Reshaping a minibinder against an ATP-dependent helicase

The surface of interest on this ATP-dependent helicase from Pseudomonadota runs along a helix and spreads onto the loops, strands and helices around it. It mixes charged side chains, nonpolar patches and exposed backbone, each offering a binder different chemistry.

The target sequence, which may be one domain of the protein: MSRCQARPRGRREPHTVSLFDGPVPVIGLFRNEAEEAAAVGAWIAERLREGCAPDEVGILVRPQGEVARPRAAVKAAGAKGTEFDEKVEVVPGAVSISQMHLAKGLEFRAVAVMACDDEVLPLQERVESVTDEADLEEVYETERHLLYVACTRARDNLWVSGAGAGSEFLRDVTG

The starting minibinder, 70 residues long: EIDVDKLTLDEFNYYARKYQKELNKPKDFKKLVKNDPDFDIEELIETIEKNIRNSKLFKFFKKLFKMLLQ

Predicted complex (target, then binder):
Amino acid sequence: MSRCQARPRGRREPHTVSLFDGPVPVIGLFRNEAEEAAAVGAWIAERLREGCAPDEVGILVRPQGEVARPRAAVKAAGAKGTEFDEKVEVVPGAVSISQMHLAKGLEFRAVAVMACDDEVLPLQERVESVTDEADLEEVYETERHLLYVACTRARDNLWVSGAGAGSEFLRDVTG
Amino acid sequence: EIDVDKLTLDEFNYYARKYQKELNKPKDFKKLVKNDPDFDIEELIETIEKNIRNSKLFKFFKKLFKMLLQ
């Protein structure tokens, strides 16, 4: 008979300085958007099954035009989603969907950064809007900064993905 | 000379603050910075220090920081 007291192994550890050996960030490229969304949906469902509340999950994309991909992932996970606008409000019981630039100041237990495709990150529109090399370097620097902000919203679990040809930034961090 | 992969959390935060000073230099091109977040590395560092417990995630954040330095 196993003995269980009120205090023994259930007592919280006051390890305020130690990092634990936690989950490895997932980085993946998928043939198309549907396969990416299905994979992210499965990943989200696993986080929920592990005890993460839906409102502790965030999905981030670079431009508004890619928001359909997080929607598909949330649907594939069997979860409810809520999309941020400038009000940036987490809704209990719903997975948050947002653009990267709205994510500052937020934190989630699990974050999926989707749609890290070629021509989406860095945003092709910004790249094409400049002709001066110094301005182009600043566009790239700012776009890398947005990816950094997006990924650092995660406390425990991070997923980063794209479809088709991946963002050069993904190749840079995997290399 | 900085080996980002070997940085402790305190060392990482030190270099992240130095990077923030370079990033916040005046930017002259318009519209390209509209809707970009103000990068507040102190807020980010406080969040990481308070909440990060996953050493593999911290290792990945160091890779991302190396990308910013290039």
């Amino acid at each position: 008979m196993s003995r269980c007291q009120a205090r023994p192994r259930g007592r919280r550890e006051p390890h305020t300085v130690s990092l634990f050996d936690g989950p490895v960030p997932v980085i993946g490229l998928f043939r198309n958007e549907a396969e990416e969304a299905a994979a992210v949906g499965a990943w989200i469902a696993e986080r929920l099954r592990e005890g993460c509340a839906p409102d502790e999950v965030g999905i981030l994309v670079r431009p508004q035009g890619e928001v359909a991909r997080p929607r598909a992932a949330v649907k594939a996970a069997g979860a409810k989603g809520t999309e941020f606008d400038e009000k940036v409000e987490v809704v209990p019981g719903a997975v948050s969907i947002s653009q990267m630039h709205l994510a500052k100041g937020l934190e989630f237990r699990a974050v999926a950064v989707m749609a890290c495709d070629d021509e989406v990150l860095p945003l092709q529109e910004r790249v094409e809007s400049v002709t001066d090399e110094a301005d182009l370097e600043e566009v790239y620097e700012t776009e890398r900064h947005l990816l950094y902000v997006a990924c650092t919203r995660a406390r425990d679990n991070l997923w980063v993905s794209g479809a088709g040809a991946g963002s050069e930034f993904l190749r840079d961090v995997t290399g | 000379e900085i080996d980002v992969d070997k940085l402790t959390l305190d060392e990482f935060n030190y270099y992240a603050r130095k990077y923030q000073k370079e990033l916040n230099k005046p930017k002259d091109f318009k519209k390209l910075v509209k809707n970009d977040p103000d990068f507040d590395i102190e807020e980010l560092i406080e969040t990481i220090e308070k909440n990060i417990r996953n050493s593999k995630l911290f290792k990945f954040f160091k890779k991302l920081f190396k990308m910013l330095l290039q």

Every structure and binding outcome here is a prediction, with no laboratory measurement behind it. Each step makes one or more substitutions in the parent sequence, meaning the best design so far, and is judged against it.

Step 1, N51E, scores below the parent sequence and is dropped. It trades a neutral amide in the binder's third helix for a negative charge. Neither version has a reliable placement on the target, so contacts cannot explain the difference.

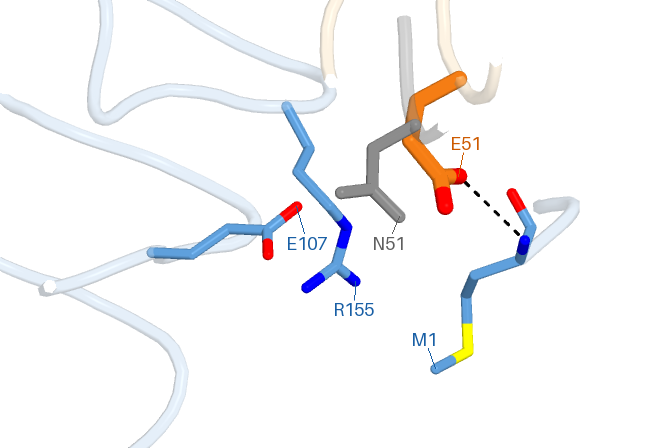
N51E near target Glu107 and Arg155, with the old side chain in gray, the new one in orange and target residues in blue. Only one of the repeated predictions is pictured each time, with dashes for its possible hydrogen bonds; some don't hold up in repeat predictions, and the text doesn't count them.

Step 2, L23I, is predicted to improve binding and is carried forward. The binder now takes a definite position, with Ile23 of its first helix grazing target Glu141 and His145. Isoleucine branches closer to the backbone than leucine, but such faint contacts do not reveal why the swap helps.

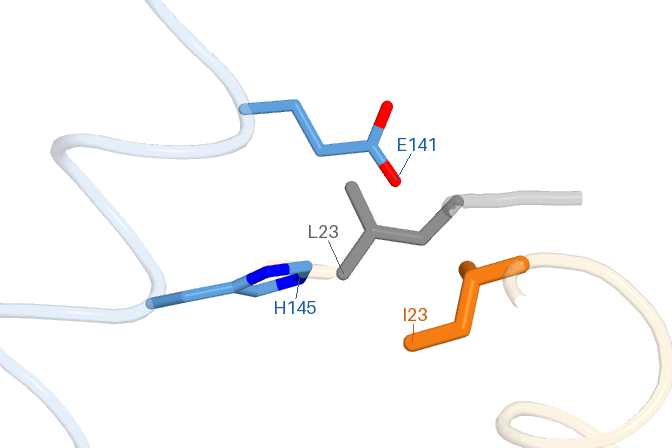
L23I beside target Glu141 and His145.

Step 3, L68N, is expected to give a far weaker binder and is discarded. Leu68, in the binder's fourth helix, rests against target Arg144, His145 and Tyr148. With asparagine there, the binder has no dependable pose. A small polar amide is probably a poor replacement for leucine against two rings and the hydrocarbon stem of an arginine.

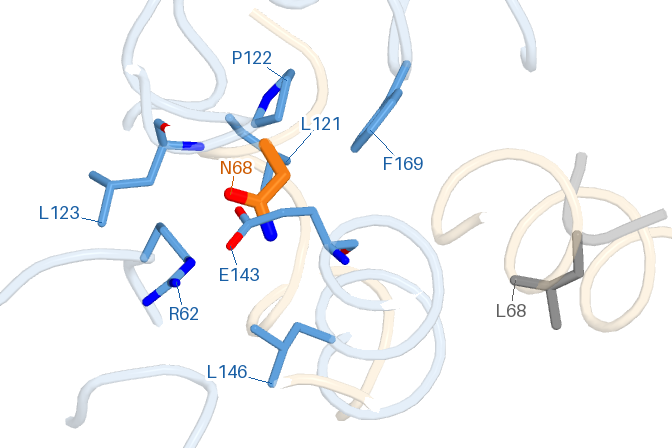
The L68N variant laid onto the earlier pose, with target residues including Leu123, Leu146 and Phe169.

Step 4, I48T + L57H, is predicted to bind much more tightly and becomes the parent sequence. In the binder's third helix, Ile48 only brushes target Tyr148, whereas Thr48 sits against Tyr148 and Thr152 and hydrogen bonds to Arg153. In the following loop, binder Leu57 lies against target Ala154, Asp156 and Leu158. Its replacement, His57, hydrogen bonds to the target backbone at Pro23, Asp156 and Leu158 while nestling against Pro23, Pro25, Asn157 and Leu158.

The binder also shifts, giving its Gln20 a hydrogen bond to target His145 and costing its Asp36 a salt bridge to target Arg126. Both new side chains plausibly satisfy polar groups that hydrocarbons cannot, but they arrive together, so neither can take the credit alone.

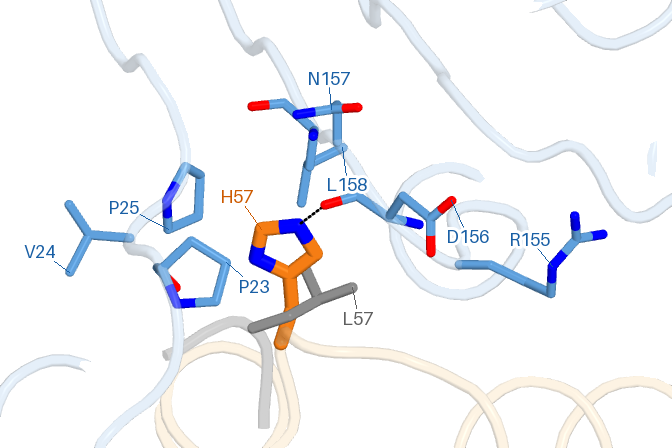
L57H among target Pro23 to Pro25 and Arg155 to Leu158.

Step 5, K56M, scores far below the parent sequence and is dropped. Lys56, in that same binder loop, leans on target Pro23 and Asp156 and shares a backbone-to-backbone hydrogen bond with Arg155. Met56 merely skims target Phe20. The binder moves, gaining backbone hydrogen bonds to target Glu138 but losing the bond from its Gln20 to target His145. A positive charge near the acidic Asp156 may help hold the loop in place.

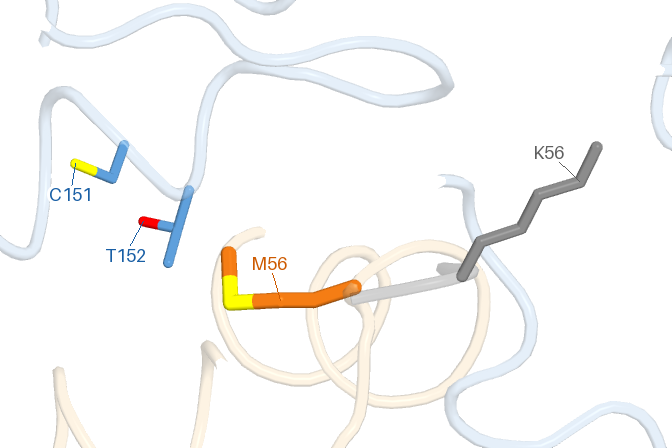
K56M with the old binder laid onto the new pose, showing target Cys151 and Thr152.

Step 6, L32F, leaves predicted binding about the same, and the parent sequence stands. Leu32, in the binder's second helix, touches target Arg126, Thr142 and Leu146. Phenylalanine keeps the first two, while nearby binder Asp28 loses its hydrogen bond to target Thr142. The site seems to accept a ring without rewarding it.

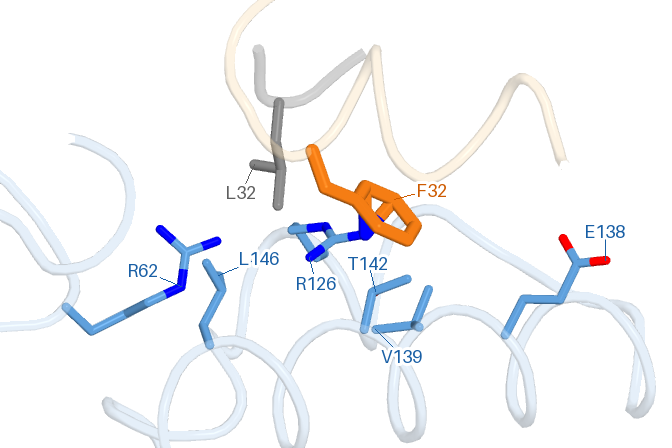
L32F with target residues including Arg126, Thr142 and Leu146.

Step 7, H57W + K63L, is predicted to impair binding severely and is not kept. Binder Trp57 lies against target Asp156 and Leu158 but makes none of histidine's hydrogen bonds to the backbone. Position 63, in the fourth helix, only grazes target Val173 as either residue. The bulky tryptophan is therefore the likelier cause, though the pair does not isolate it.

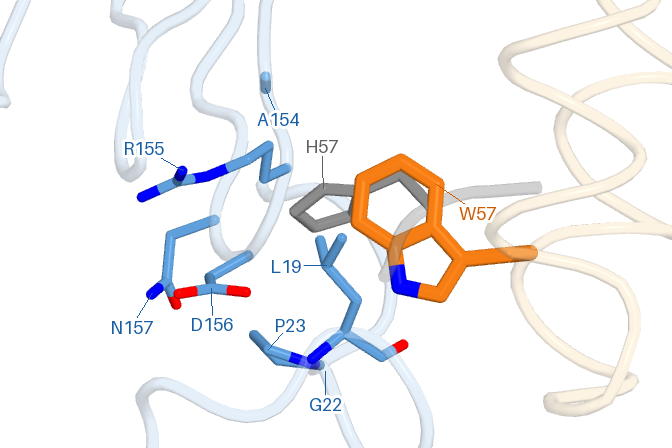
H57W with target residues including Pro23, Asp156 and Asn157.

Step 8, L44I + M67I, is predicted to bind more weakly and is set aside. In the binder's third helix, Leu44 reaches target Lys104 and Val149, while Ile44 reaches only Lys104. In the fourth, Met67 spreads across target Arg144, Leu147, Phe169, Asp172 and Val173, and Ile67 keeps only the last two. Isoleucine's compact shape probably covers these surfaces less well, and either substitution could account for the decline.

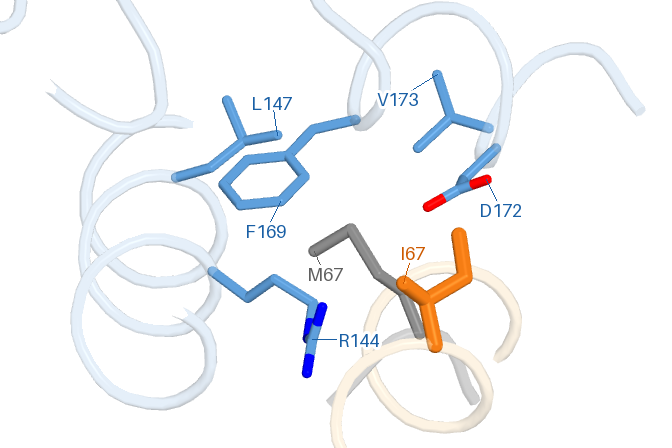
M67I with target Arg144, Leu147, Phe169, Asp172 and Val173.

Step 9, L64R + F65R, scores far below the parent sequence and is discarded. In the binder's fourth helix, Leu64 covers target Leu147, Cys151 and Val173, and Phe65 lightly touches Tyr148. With two arginines, the binder cannot be placed with confidence. Pushing charge into a nonpolar patch is a likely cause, although the helix's packing within the binder could also suffer.

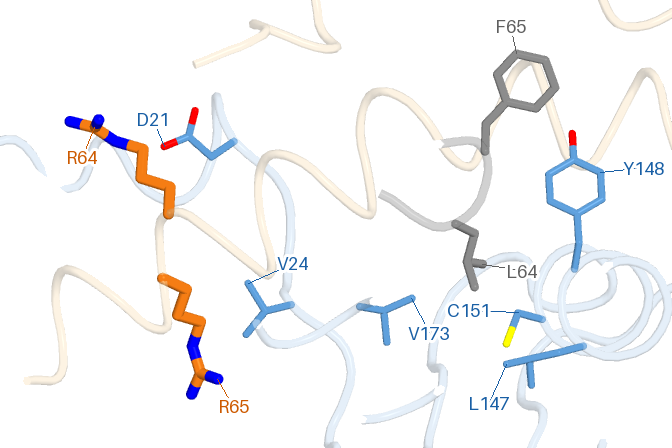
The L64R + F65R variant laid onto the earlier pose, near target Leu147, Tyr148, Cys151 and Val173.

Step 10, F60Y, scores about level with the parent sequence, which stays. Phe60, also in the binder's fourth helix, sits among target Pro25, Ile27, Cys151, Leu158 and Val173. Tyrosine retains all but Cys151, with some packing gained and some lost elsewhere. The shared aromatic ring appears to do the work, and the hydroxyl brings no evident benefit.

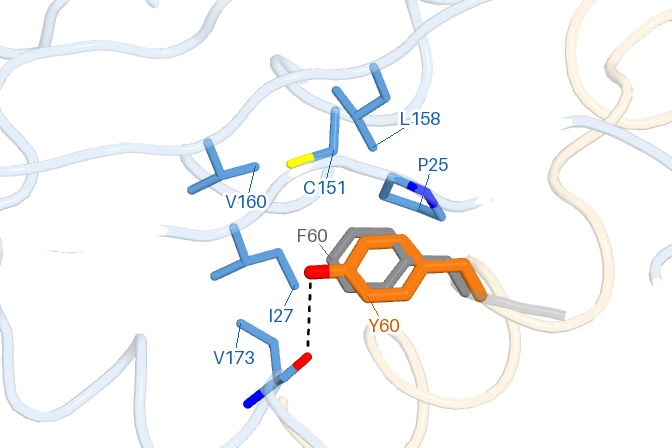
F60Y among target Pro25, Ile27, Cys151, Leu158, Val160 and Val173.

Step 11, S55E + L64H, is expected to make a much weaker binder and is dropped. Ser55, in the binder loop, hydrogen bonds to the backbone of target Ala154 and Arg155, and binder Leu64 covers the nonpolar patch around target Leu147. The variant has no trustworthy pose. Glutamate may be too large for serine's spot and histidine too polar for leucine's. The latter echoes step 9, but in both cases position 64 changes alongside another residue.

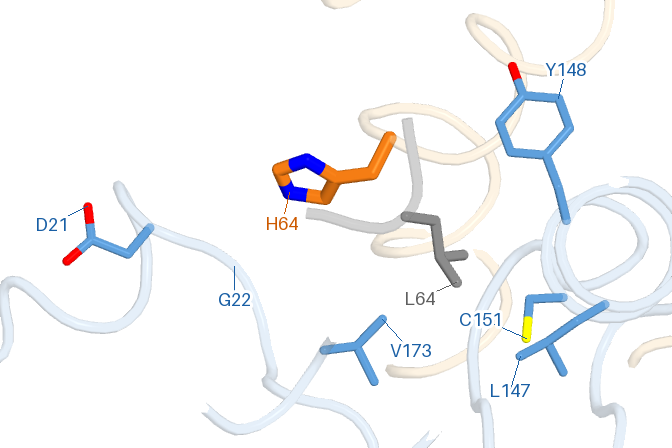
L64H in the variant laid onto the earlier pose, near target Leu147, Tyr148, Cys151 and Val173.

Step 12, P26S, is predicted to bind far better and joins the parent sequence. Both proline and serine, in the loop before the binder's second helix, rest on target Glu138. The difference lies next door, where the backbones of binder Lys27 and Asp28 gain hydrogen bonds to that glutamate. Removing proline's rigid ring may let the start of the helix, with its free backbone NH groups, turn toward the negative charge.

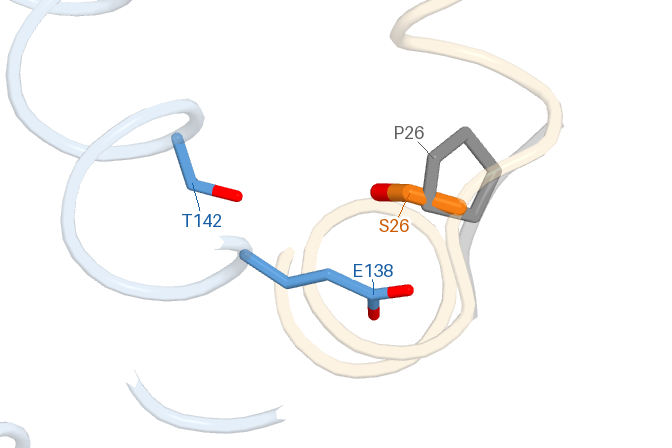
P26S beside target Glu138 and Thr142.

Step 13, F12R, is predicted to bind far worse and is discarded. Phe12, in the binder's first helix, makes only glancing contact with target Tyr148, and Arg12 finds no consistent partner on the target. Yet the pose shifts, binder Tyr19 and Gln20 let go of target His145, and binder Asp28 ends up near the like charges of target Glu138 and Glu141. Phe12 may support the binder's own fold and so position the residues that do touch the target.

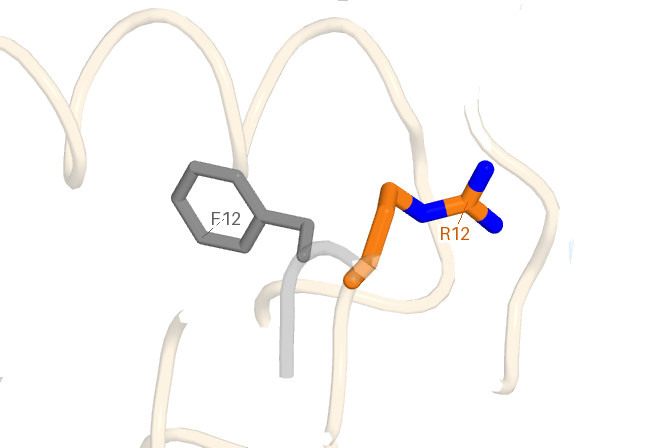
F12R with the old binder laid onto the new pose and no target residue close enough to draw.

Step 14, L32M, makes little difference to predicted binding, so leucine stays. Binder Met32 keeps leucine's contacts with target Thr142 and Leu146 and adds Arg126. Together with step 6, this suggests that several sizeable nonpolar side chains serve about equally well here.

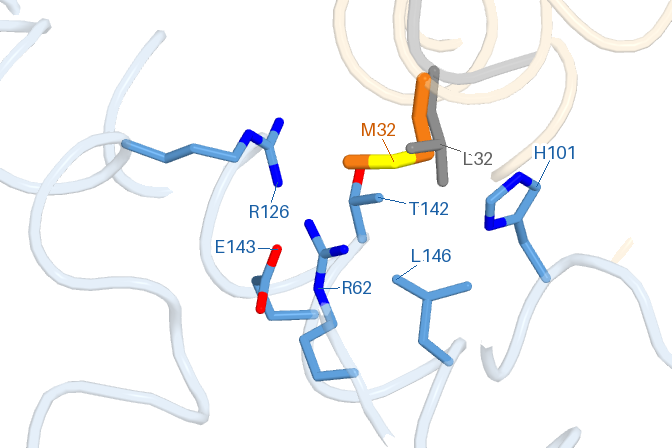
L32M with target residues including Arg126, Thr142 and Leu146.

Step 15, D28S, scores on a par with the parent sequence and is not adopted. Asp28, in the binder's second helix, forms a salt bridge with target Arg126, a hydrogen bond to Thr142 and a backbone hydrogen bond to Glu138. Serine replaces the salt bridge with hydrogen bonding to Arg126 and preserves the other links. A small polar side chain seems to be enough, with or without the charge.

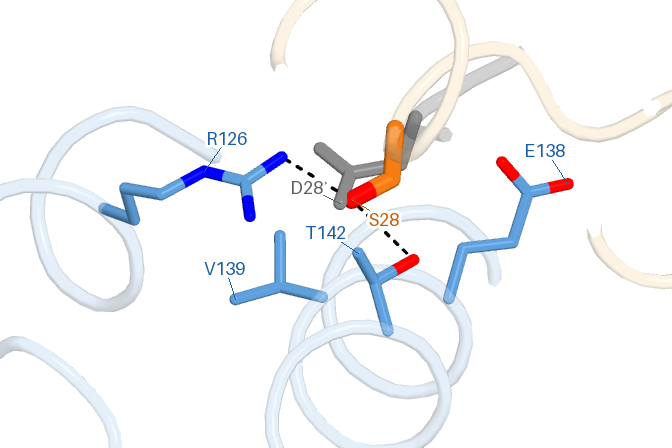
D28S with target Arg126, Glu138, Val139 and Thr142.

Step 16, N51L + S55Q, is predicted to bind much more weakly and is dropped. Binder Asn51 hydrogen bonds to the backbone of target Leu106 and Thr152. Leucine touches target Glu107, Thr152, Arg153 and Arg155, but its side chain cannot form those bonds. Binder Gln55 loses serine's bonds to target Ala154 and Arg155 and makes no lasting contact, and binder Thr47 loses its bonds to target Lys104 and Arg153. Added packing apparently cannot replace this polar network, though the share of each substitution is unknown.

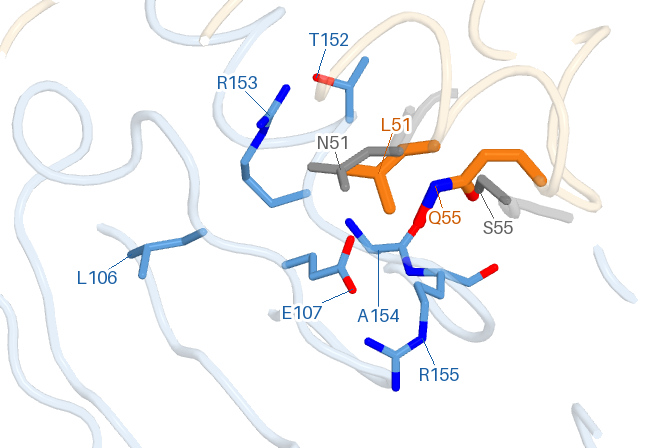
N51L + S55Q with target Leu106, Glu107 and Thr152 to Arg155.

Step 17, K56R, is expected to bind about as well as the parent sequence, which is retained. Binder Arg56 reproduces lysine's contacts with target Pro23 and Asp156 and its backbone bond to Arg155. Set beside the methionine of step 5, this supports the idea that a long, positively charged side chain suits the position.

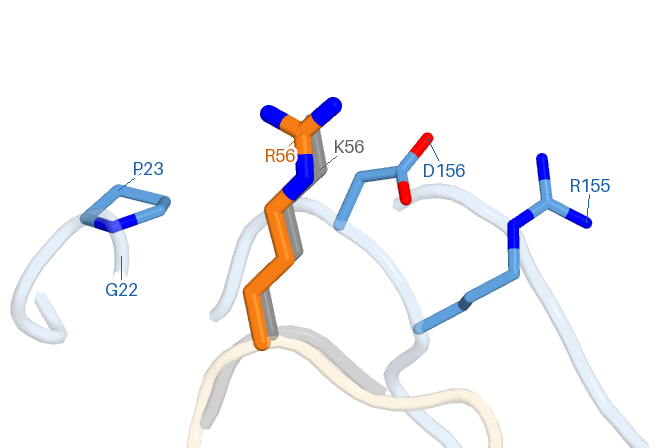
K56R with target Gly22, Pro23, Arg155 and Asp156.

Step 18, E43W + K56Y, is predicted to impair binding and is not kept. In the binder's third helix, Glu43 hardly reaches target Lys104 and Gly105, while Trp43 settles against Gly105 and Leu106. Binder Tyr56 lies on target Gly22 and Pro23, giving up lysine's contact with Asp156 and the backbone bond to Arg155. The pose shifts, and binder Thr47 and Asn51 lose bonds to the backbone of target Lys104 and Leu106. Losing the charge at position 56 again fits the result, but the tryptophan may contribute.

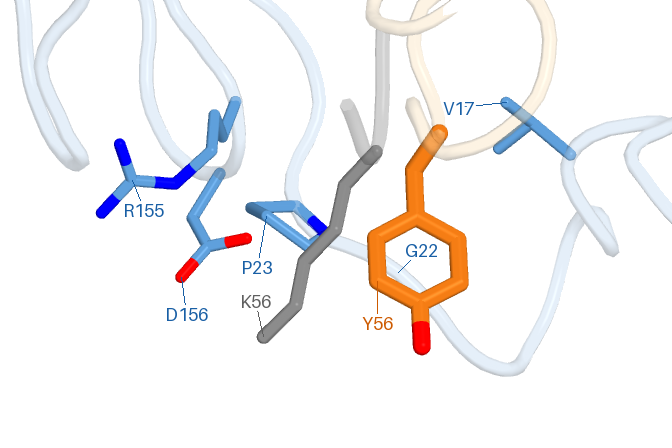
K56Y with target Val17, Gly22, Pro23, Arg155 and Asp156.

The best design overall is the one from step 12, carrying L23I + P26S + I48T + L57H. It has a confidently modelled interface and is predicted to bind far better than the starting minibinder.

Its sequence: EIDVDKLTLDEFNYYARKYQKEINKSKDFKKLVKNDPDFDIEELIETTEKNIRNSKHFKFFKKLFKMLLQ

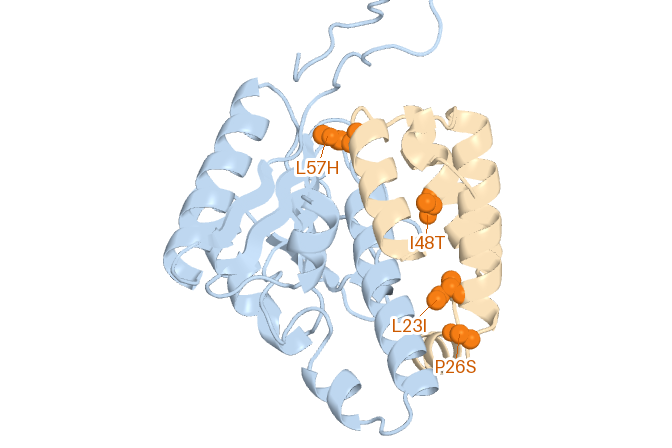
The whole final complex, with the target in pale blue, the binder in pale orange and the side chains that differ from the start as orange spheres.

Against this target, the predictions favor compact polar side chains wherever target backbone is exposed. Binder Thr47, Asn51, Ser55 and His57 bond to backbone at target Pro23, Lys104 and Leu106 and between Thr152 and Leu158, while binder Thr48 engages target Arg153. Within that network, binder position 56 does best with lysine or arginine beside target Asp156.

Along the binder's fourth helix, they favor nonpolar residues: an aromatic ring at 60, leucines at 64 and 68 and a long methionine at 67, together covering the surface around target Leu147, Tyr148, Cys151 and Val173. Elsewhere on the binder, they prefer isoleucine to leucine at 23 and serine to proline at 26, where the neighboring backbone bonds to target Glu138. There is more freedom at binder position 28, which accepts aspartate or serine, and at 32, which accepts leucine, methionine or phenylalanine.

The predictions disfavor polar or charged residues on the fourth helix's nonpolar face, bulky replacements for the side chains that bond to backbone, and loss of the positive charge at 56, though several of these lessons rest on paired substitutions. They also caution against putting a charge in place of binder Phe12, which appears to matter despite scarcely touching the target.